# Design review: a helical minibinder against a Tubby C 2 family protein

An exposed tryptophan marks one end of the site on this target, a Tubby C 2 family protein from Enterococcaceae. Beside it lie strands rich in arginine and lysine, and nearby loops contribute a phenylalanine and the N-terminal methionine.

Target sequence: MRQLFMLKDDYTNENKKEIITRNGDKIYTIECFEDDGLTCYKVYDDRREEFVRVERHIGSTLPCLDVVVGERIIFTVAQSDSISKMSFQITSDGLEVHDDWWSMDFDVMSGYRKVSKVRNRWTALGDAYEITVFEKSNEAETIGLMLALDSVKKVEAKVKTLK

Starting binder, 64 residues: NRDRRERMFLDFAEDYLDLRDFKEQNGAELTEDDFEFLREFQPVIDEFGIDDIDEAVDYFEARQ

All structures and binding effects described here are computed, and none has been measured. The binder meets the site with its first two helices. Mutations always refer to the binder, and each variant is built on, and compared with, the best design so far.

## Q25E and F37K

Q25 in helix 1 grazes target Y112, R113 and K114, while F37 in helix 2 rests against target M1 and Q3. The predicted effect is negative. E25 now lies against R113, and K37 keeps contact with M1 and hydrogen-bonds to its backbone, but loses Q3. The new contacts may not repay the loss of the aromatic ring.

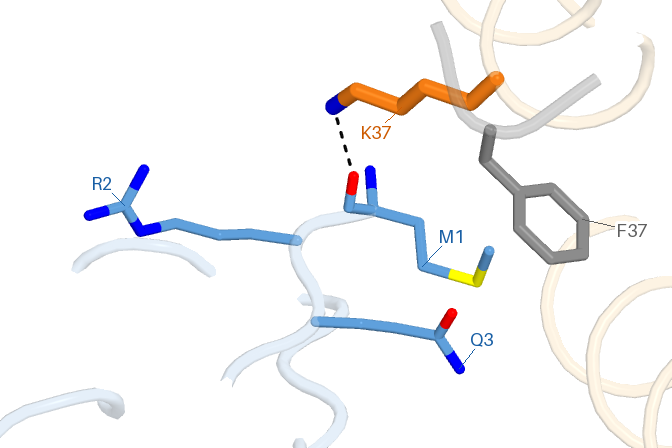
F37K beside target M1, R2 and Q3, with the old side chain gray, the new one orange and target residues blue. Dashes in these pictures mark polar contacts in a single prediction; the text counts only contacts that most of the models share.

## D18Y and D33V

D18 in helix 1 forms salt bridges with target K114 and K117 and touches F134; D33 in helix 2 only brushes target M1 and R2. The pair is computed to be strongly unfavorable, with no reliable bound pose. Losing the acid between the lysines is the likelier cause.

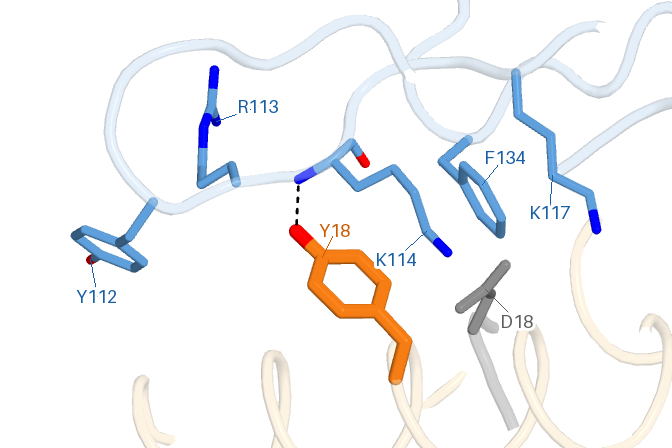
D18Y among target residues including K114, K117 and F134.

## R4S and E14W

In helix 1, R4 lies against target W122, and E14 pairs with target K117, R119 and R121. The predicted effect is strongly negative, and the binder cannot be placed with confidence. A bulky, neutral ring probably suits this basic cluster poorly, though serine also offers W122 less surface.

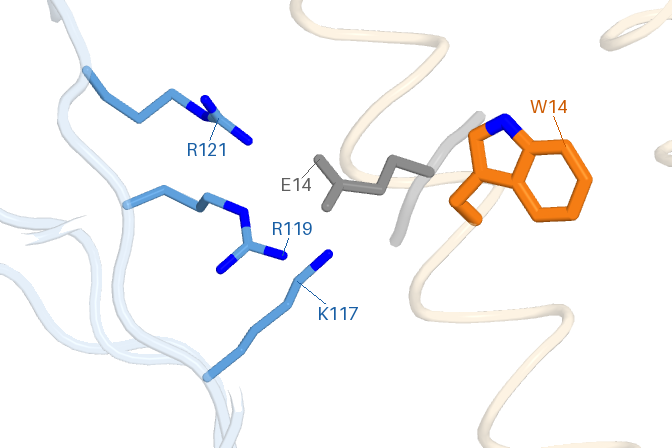
E14W beside target K117, R119 and R121.

## Q25Y and N26Y

Q25 skims target Y112 through K114, and its neighbor N26 hydrogen-bonds to target R113. Two tyrosines here are computed to be very unfavorable. They may crowd this end of helix 1, but there is no dependable pose to confirm it.

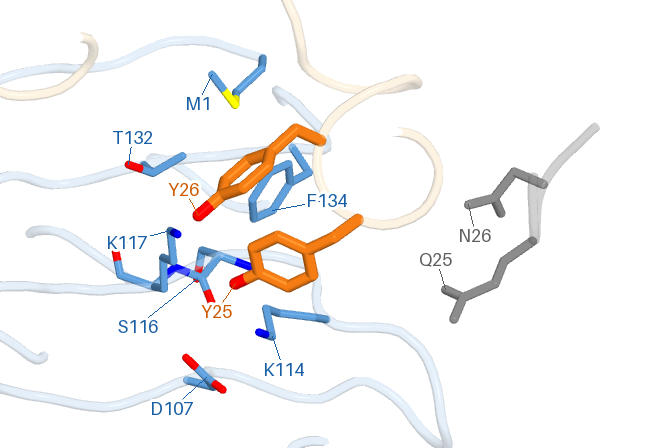
Q25Y and N26Y laid onto the earlier pose, with target residues including K114, K117 and F134.

## E14D, D33Y and D34I

E14 reaches the target's basic cluster, D33 lightly touches the target's N-terminus, and D34 in helix 2 hydrogen-bonds to the backbone of target M1. A large negative effect is predicted, and the binding mode becomes uncertain. Aspartate keeps the charge but may be too short, while isoleucine cannot supply the side-chain hydrogen bond.

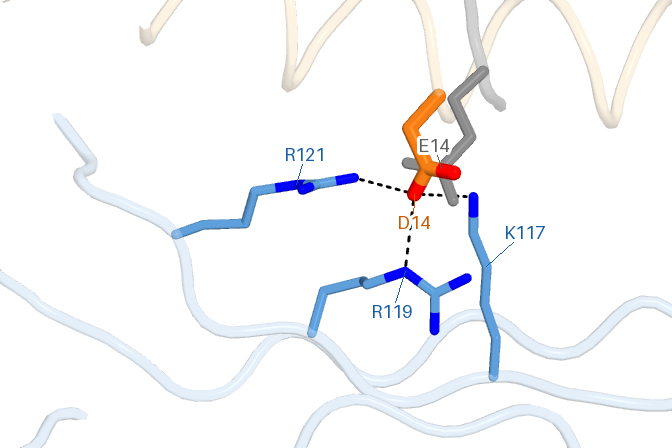
E14D facing target K117, R119 and R121.

## R4K and E14H

R4 contacts target W122, and E14 makes salt bridges to target K117, R119 and R121. This variant is computed to be highly unfavorable and has no trustworthy pose. Since lysine preserves the charge at position 4, suspicion falls mainly on histidine, which removes the negative charge at 14.

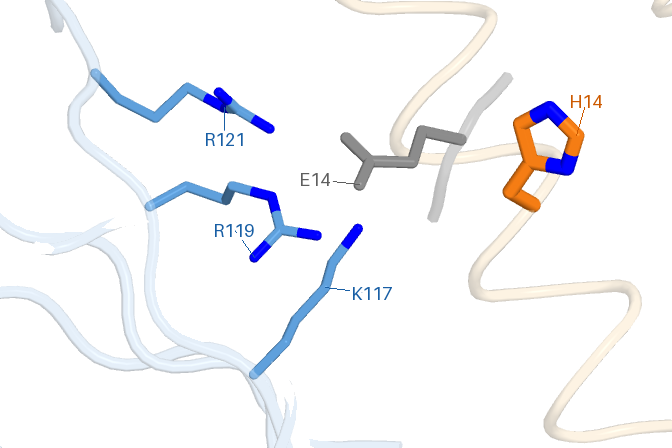
E14H near target K117, R119 and R121.

## F22Y and E40Q

F22 in helix 1 sits against target F134 and E135, and E40 in helix 2 forms a salt bridge with target R22. The predicted effect is about neutral, so the starting design stays. Y22 keeps the packing and adds a hydrogen bond to E135, while Q40 trades the salt bridge for a hydrogen bond. A gain and a loss may cancel, or both may be small.

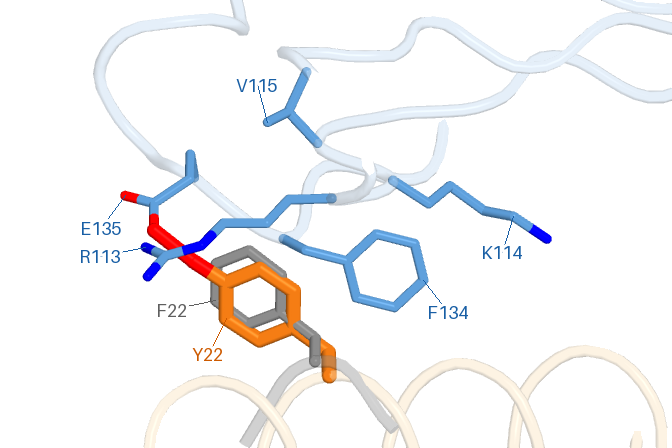
F22Y with target F134, E135 and R113 through V115.

## E14L and L19D

E14 pairs with the target's basic cluster, whereas L19, also in helix 1, nestles against target M1 and F134. The predicted effect is sharply negative, leaving no credible pose. Both mutations plausibly mismatch their surroundings, putting a hydrocarbon among charges and a charge against nonpolar side chains.

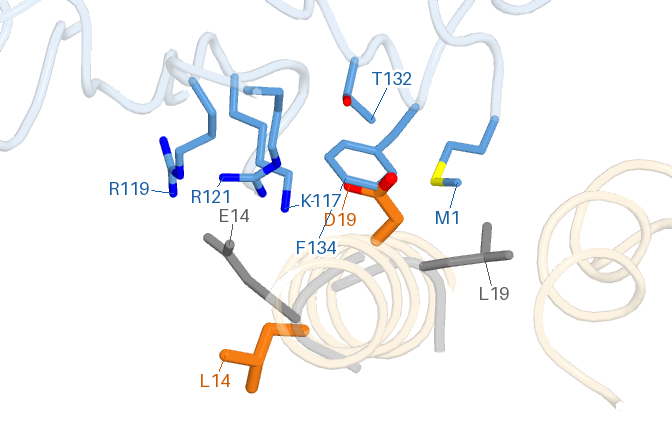
E14L and L19D laid onto the earlier pose, with target M1, K117, R119, R121, T132 and F134.

## R4W and N26W

At opposite ends of helix 1, R4 leans on target W122 and N26 hydrogen-bonds to target R113. The tryptophans are computed to be strongly unfavorable. Their bulk may be the problem, but without a reliable pose the contacts cannot explain the result.

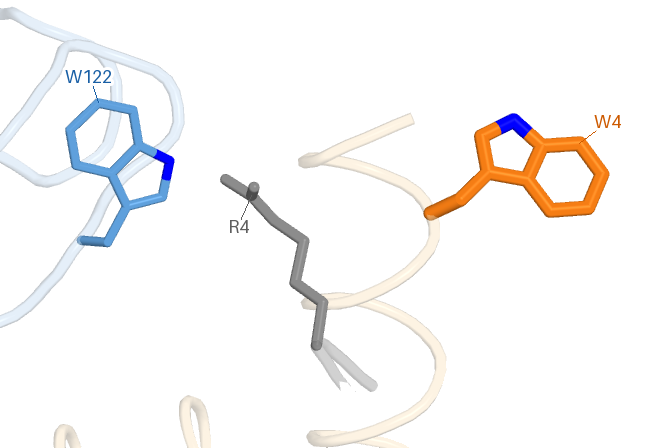
R4W laid onto the earlier pose beside target W122.

## D18N and D34S

D18 bridges target K114 and K117, and D34 bonds to the target's M1 backbone. The predicted effect is large and negative, and the binder's placement is unresolved. Asparagine nearly matches aspartate in shape, which suggests that charge matters at 18, although the shorter serine at 34 could also contribute.

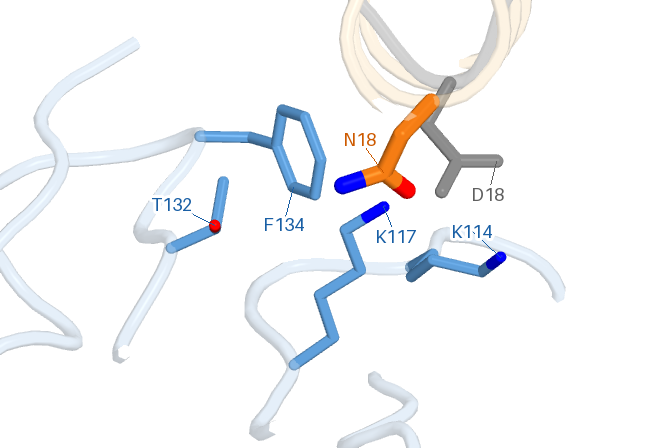
D18N laid onto the earlier pose near target K114, K117, T132 and F134.

## D15S, N26Q and F37H

D15 in helix 1 hydrogen-bonds to target Q3 and pairs with K117 and R121, close to the like-charged target E130. N26 bonds to target R113, and F37 covers target M1 and Q3. Together the mutations are computed to be very unfavorable, with no convincing pose. Any relief from repulsion by E130 seems outweighed by lost salt bridges or by the other mutations.

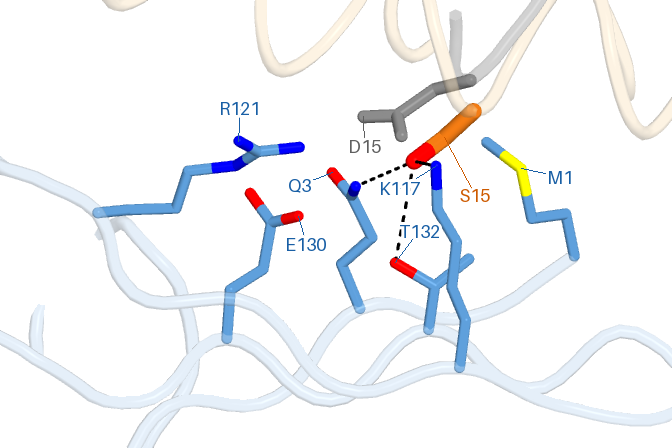
D15S among target residues including Q3, K117, R121 and E130.

## D11G, F37T and F41K

D11 in helix 1 pairs with target R121. In helix 2, F37 meets target M1 and Q3, and F41 lies along target R22. Here the predicted effect is negative. All three replacements make only glancing contact, while binder Q25 and L38 settle against target R113 and M1, respectively. These gains apparently fall short of the lost salt bridge and aromatic packing.

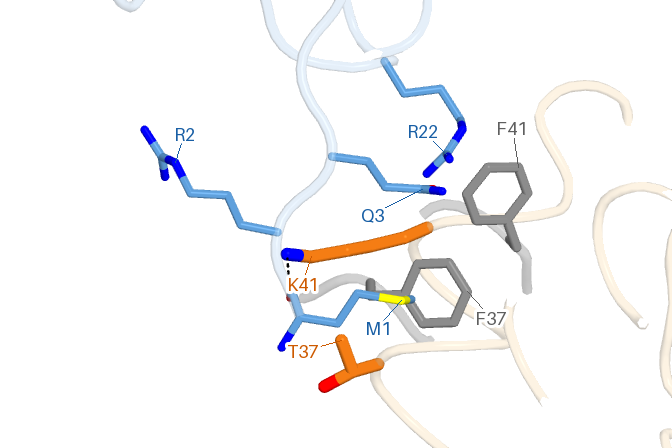
F41K and F37T near target M1, R2, Q3 and R22, with the old binder laid onto the new pose.

## R4G, D18M and F41R

R4 touches target W122, D18 bridges target K114 and K117, and F41 rests on target R22. The variant is computed to be strongly unfavorable, with no dependable pose. Losing the charge at 18 is again a plausible cause, though the new arginine at 41 might also repel target R22.

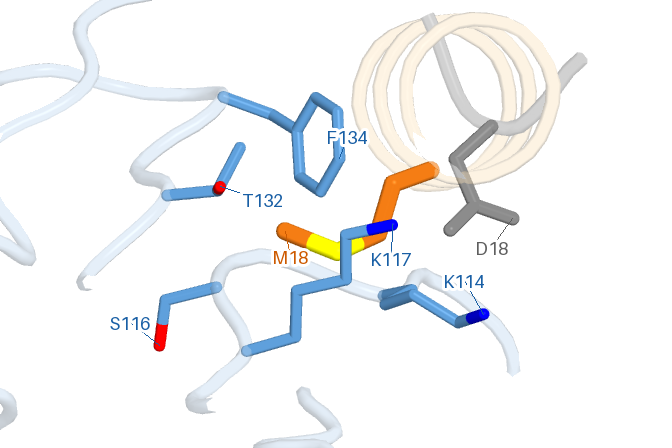
D18M laid onto the earlier pose near target K114, S116, K117, T132 and F134.

## D11A, F22W and D34T

D11 forms a salt bridge with target R121, F22 touches target F134 and E135, and D34 bonds to target M1. The combination is computed to be highly unfavorable. A11 still touches R121 but lacks the charge, W22 keeps only F134, and T34 scarcely reaches M1. Losses spread across the interface probably add up.

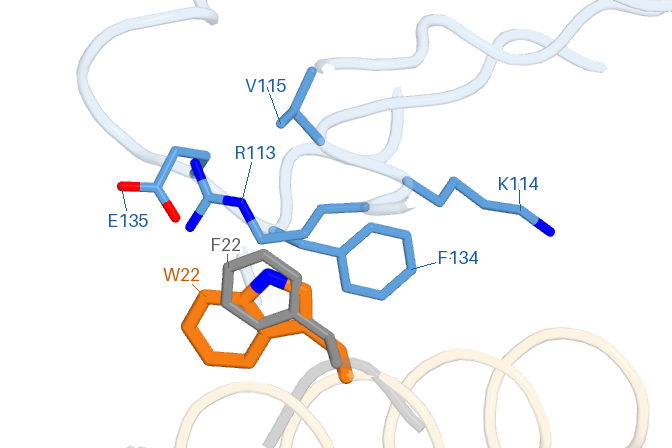
F22W with target R113, K114, V115, F134 and E135.

## N26L and Q42M

N26 hydrogen-bonds to target R113, while Q42 in helix 2 has no persistent target contact. The pair is computed to be roughly neutral and is not kept. L26 rests against R113, and binder F22 picks up target V115. Nonpolar contact with the arginine may substitute for the hydrogen bond.

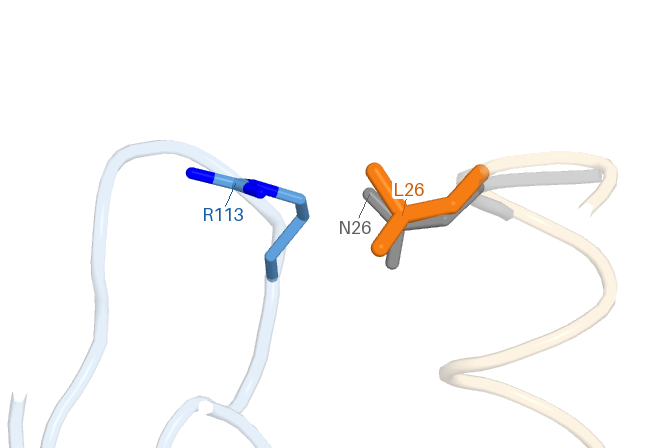
N26L beside target R113.

## F22Y, N26L and F60Y

F22 lies against target F134 and E135, N26 bonds to target R113, and F60 in helix 3 makes no lasting target contact. The predicted effect is positive, making this the best design so far. Y22 adds a hydrogen bond to E135, L26 leans on R113, and binder F12 gains contact with target R22. F22Y and N26L each appear earlier in neutral variants, so the benefit could come from combining them, omitting their earlier partners or adding F60Y.

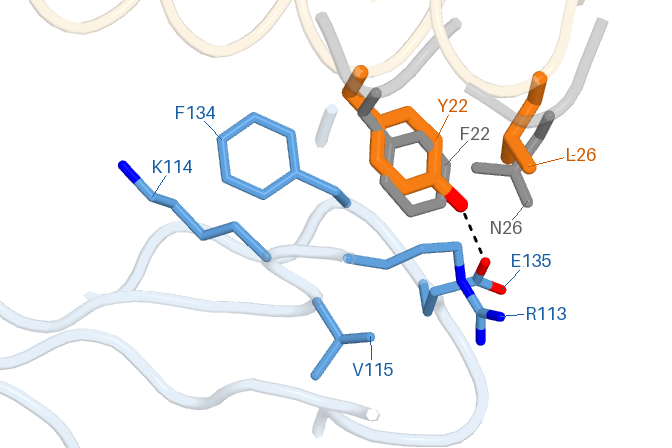
F22Y and N26L with target R113, K114, V115, F134 and E135.

## E14Q, T31Y and D34P

E14 pairs with the target's basic cluster, loop residue T31 grazes target M1, and D34 bonds to that methionine's backbone. The predicted effect is strongly negative. Q14 only brushes K117 and R121, and P34 has no steady contact. Binder D15 loses its salt bridge to target R121, F12 loses target R22, and F37 loses target Q3. New contacts, including a hydrogen bond from Y31 to the M1 backbone, apparently cannot make up for the missing acids.

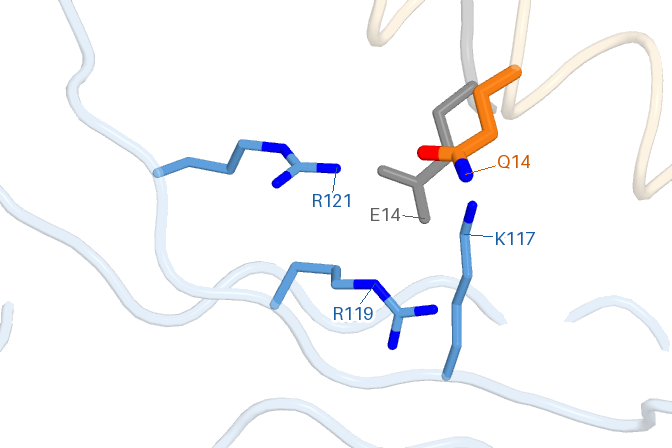
E14Q beside target K117, R119 and R121.

## I45A and D46R

Neither I45 nor D46, both in helix 2, contacts the target consistently. The pair is computed to be favorable and joins the best design so far. The new residues make no steady contact either, so the interface does not explain the gain. An effect on the binder's own packing or charge balance is possible.

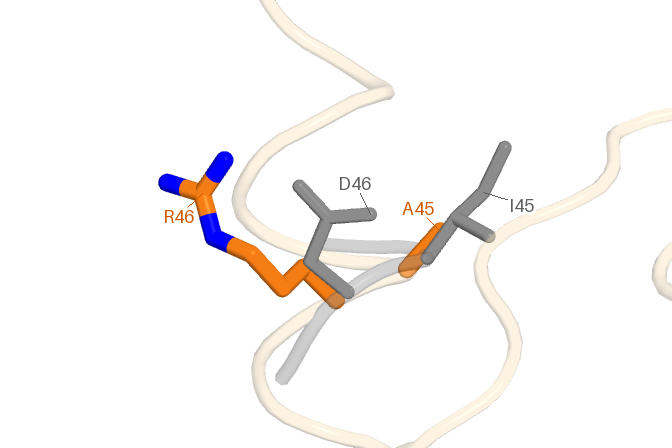
I45A and D46R, with no target residue close enough to draw.

## R4Y, D15E and F37I

R4 rests on target W122, D15 engages target Q3, K117 and R121, and F37 lies over target M1 and Q3. A large negative effect is predicted, and no reliable pose emerges. Glutamate keeps the charge but may fit poorly near target E130; altered packing at 4 or 37 could equally be responsible.

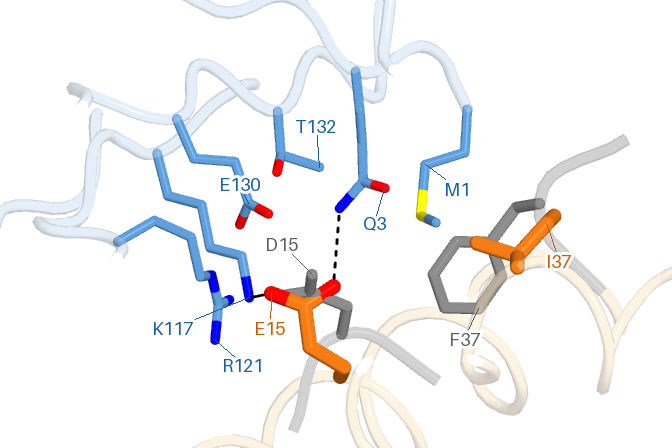
D15E and F37I with target M1, Q3, K117, R121, E130 and T132.

## What the predictions favor

The overall best design carries F22Y, N26L, I45A, D46R and F60Y, and is computed to be far more favorable than the start, with a confident interface.

Final sequence: NRDRRERMFLDFAEDYLDLRDYKEQLGAELTEDDFEFLREFQPVAREFGIDDIDEAVDYYEARQ

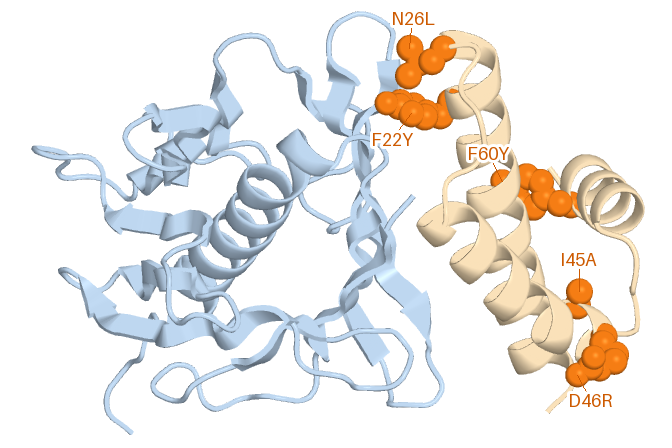
The final complex, with the target pale blue, the binder pale orange and side chains that differ from the start as orange spheres.

The predictions favor an acidic helix face, with binder D11, E14, D15 and D18 opposite target K114, K117, R119 and R121. Every variant altering these acids is computed to be unfavorable, though each also carries other mutations.

Around them, the models favor binder L19 and F37 against target M1, D34 bonded to its backbone, and Y22 against target F134 and E135. Binder R4 covers target W122, and binder F12 and E40 meet target R22. Leucine is tolerated at 26, although it makes no steady contact in the final model. The predictions argue against neutralizing or resizing the four helix 1 acids, replacing D34 or F37, putting a charge at 19, or placing large aromatics at 4 and 26.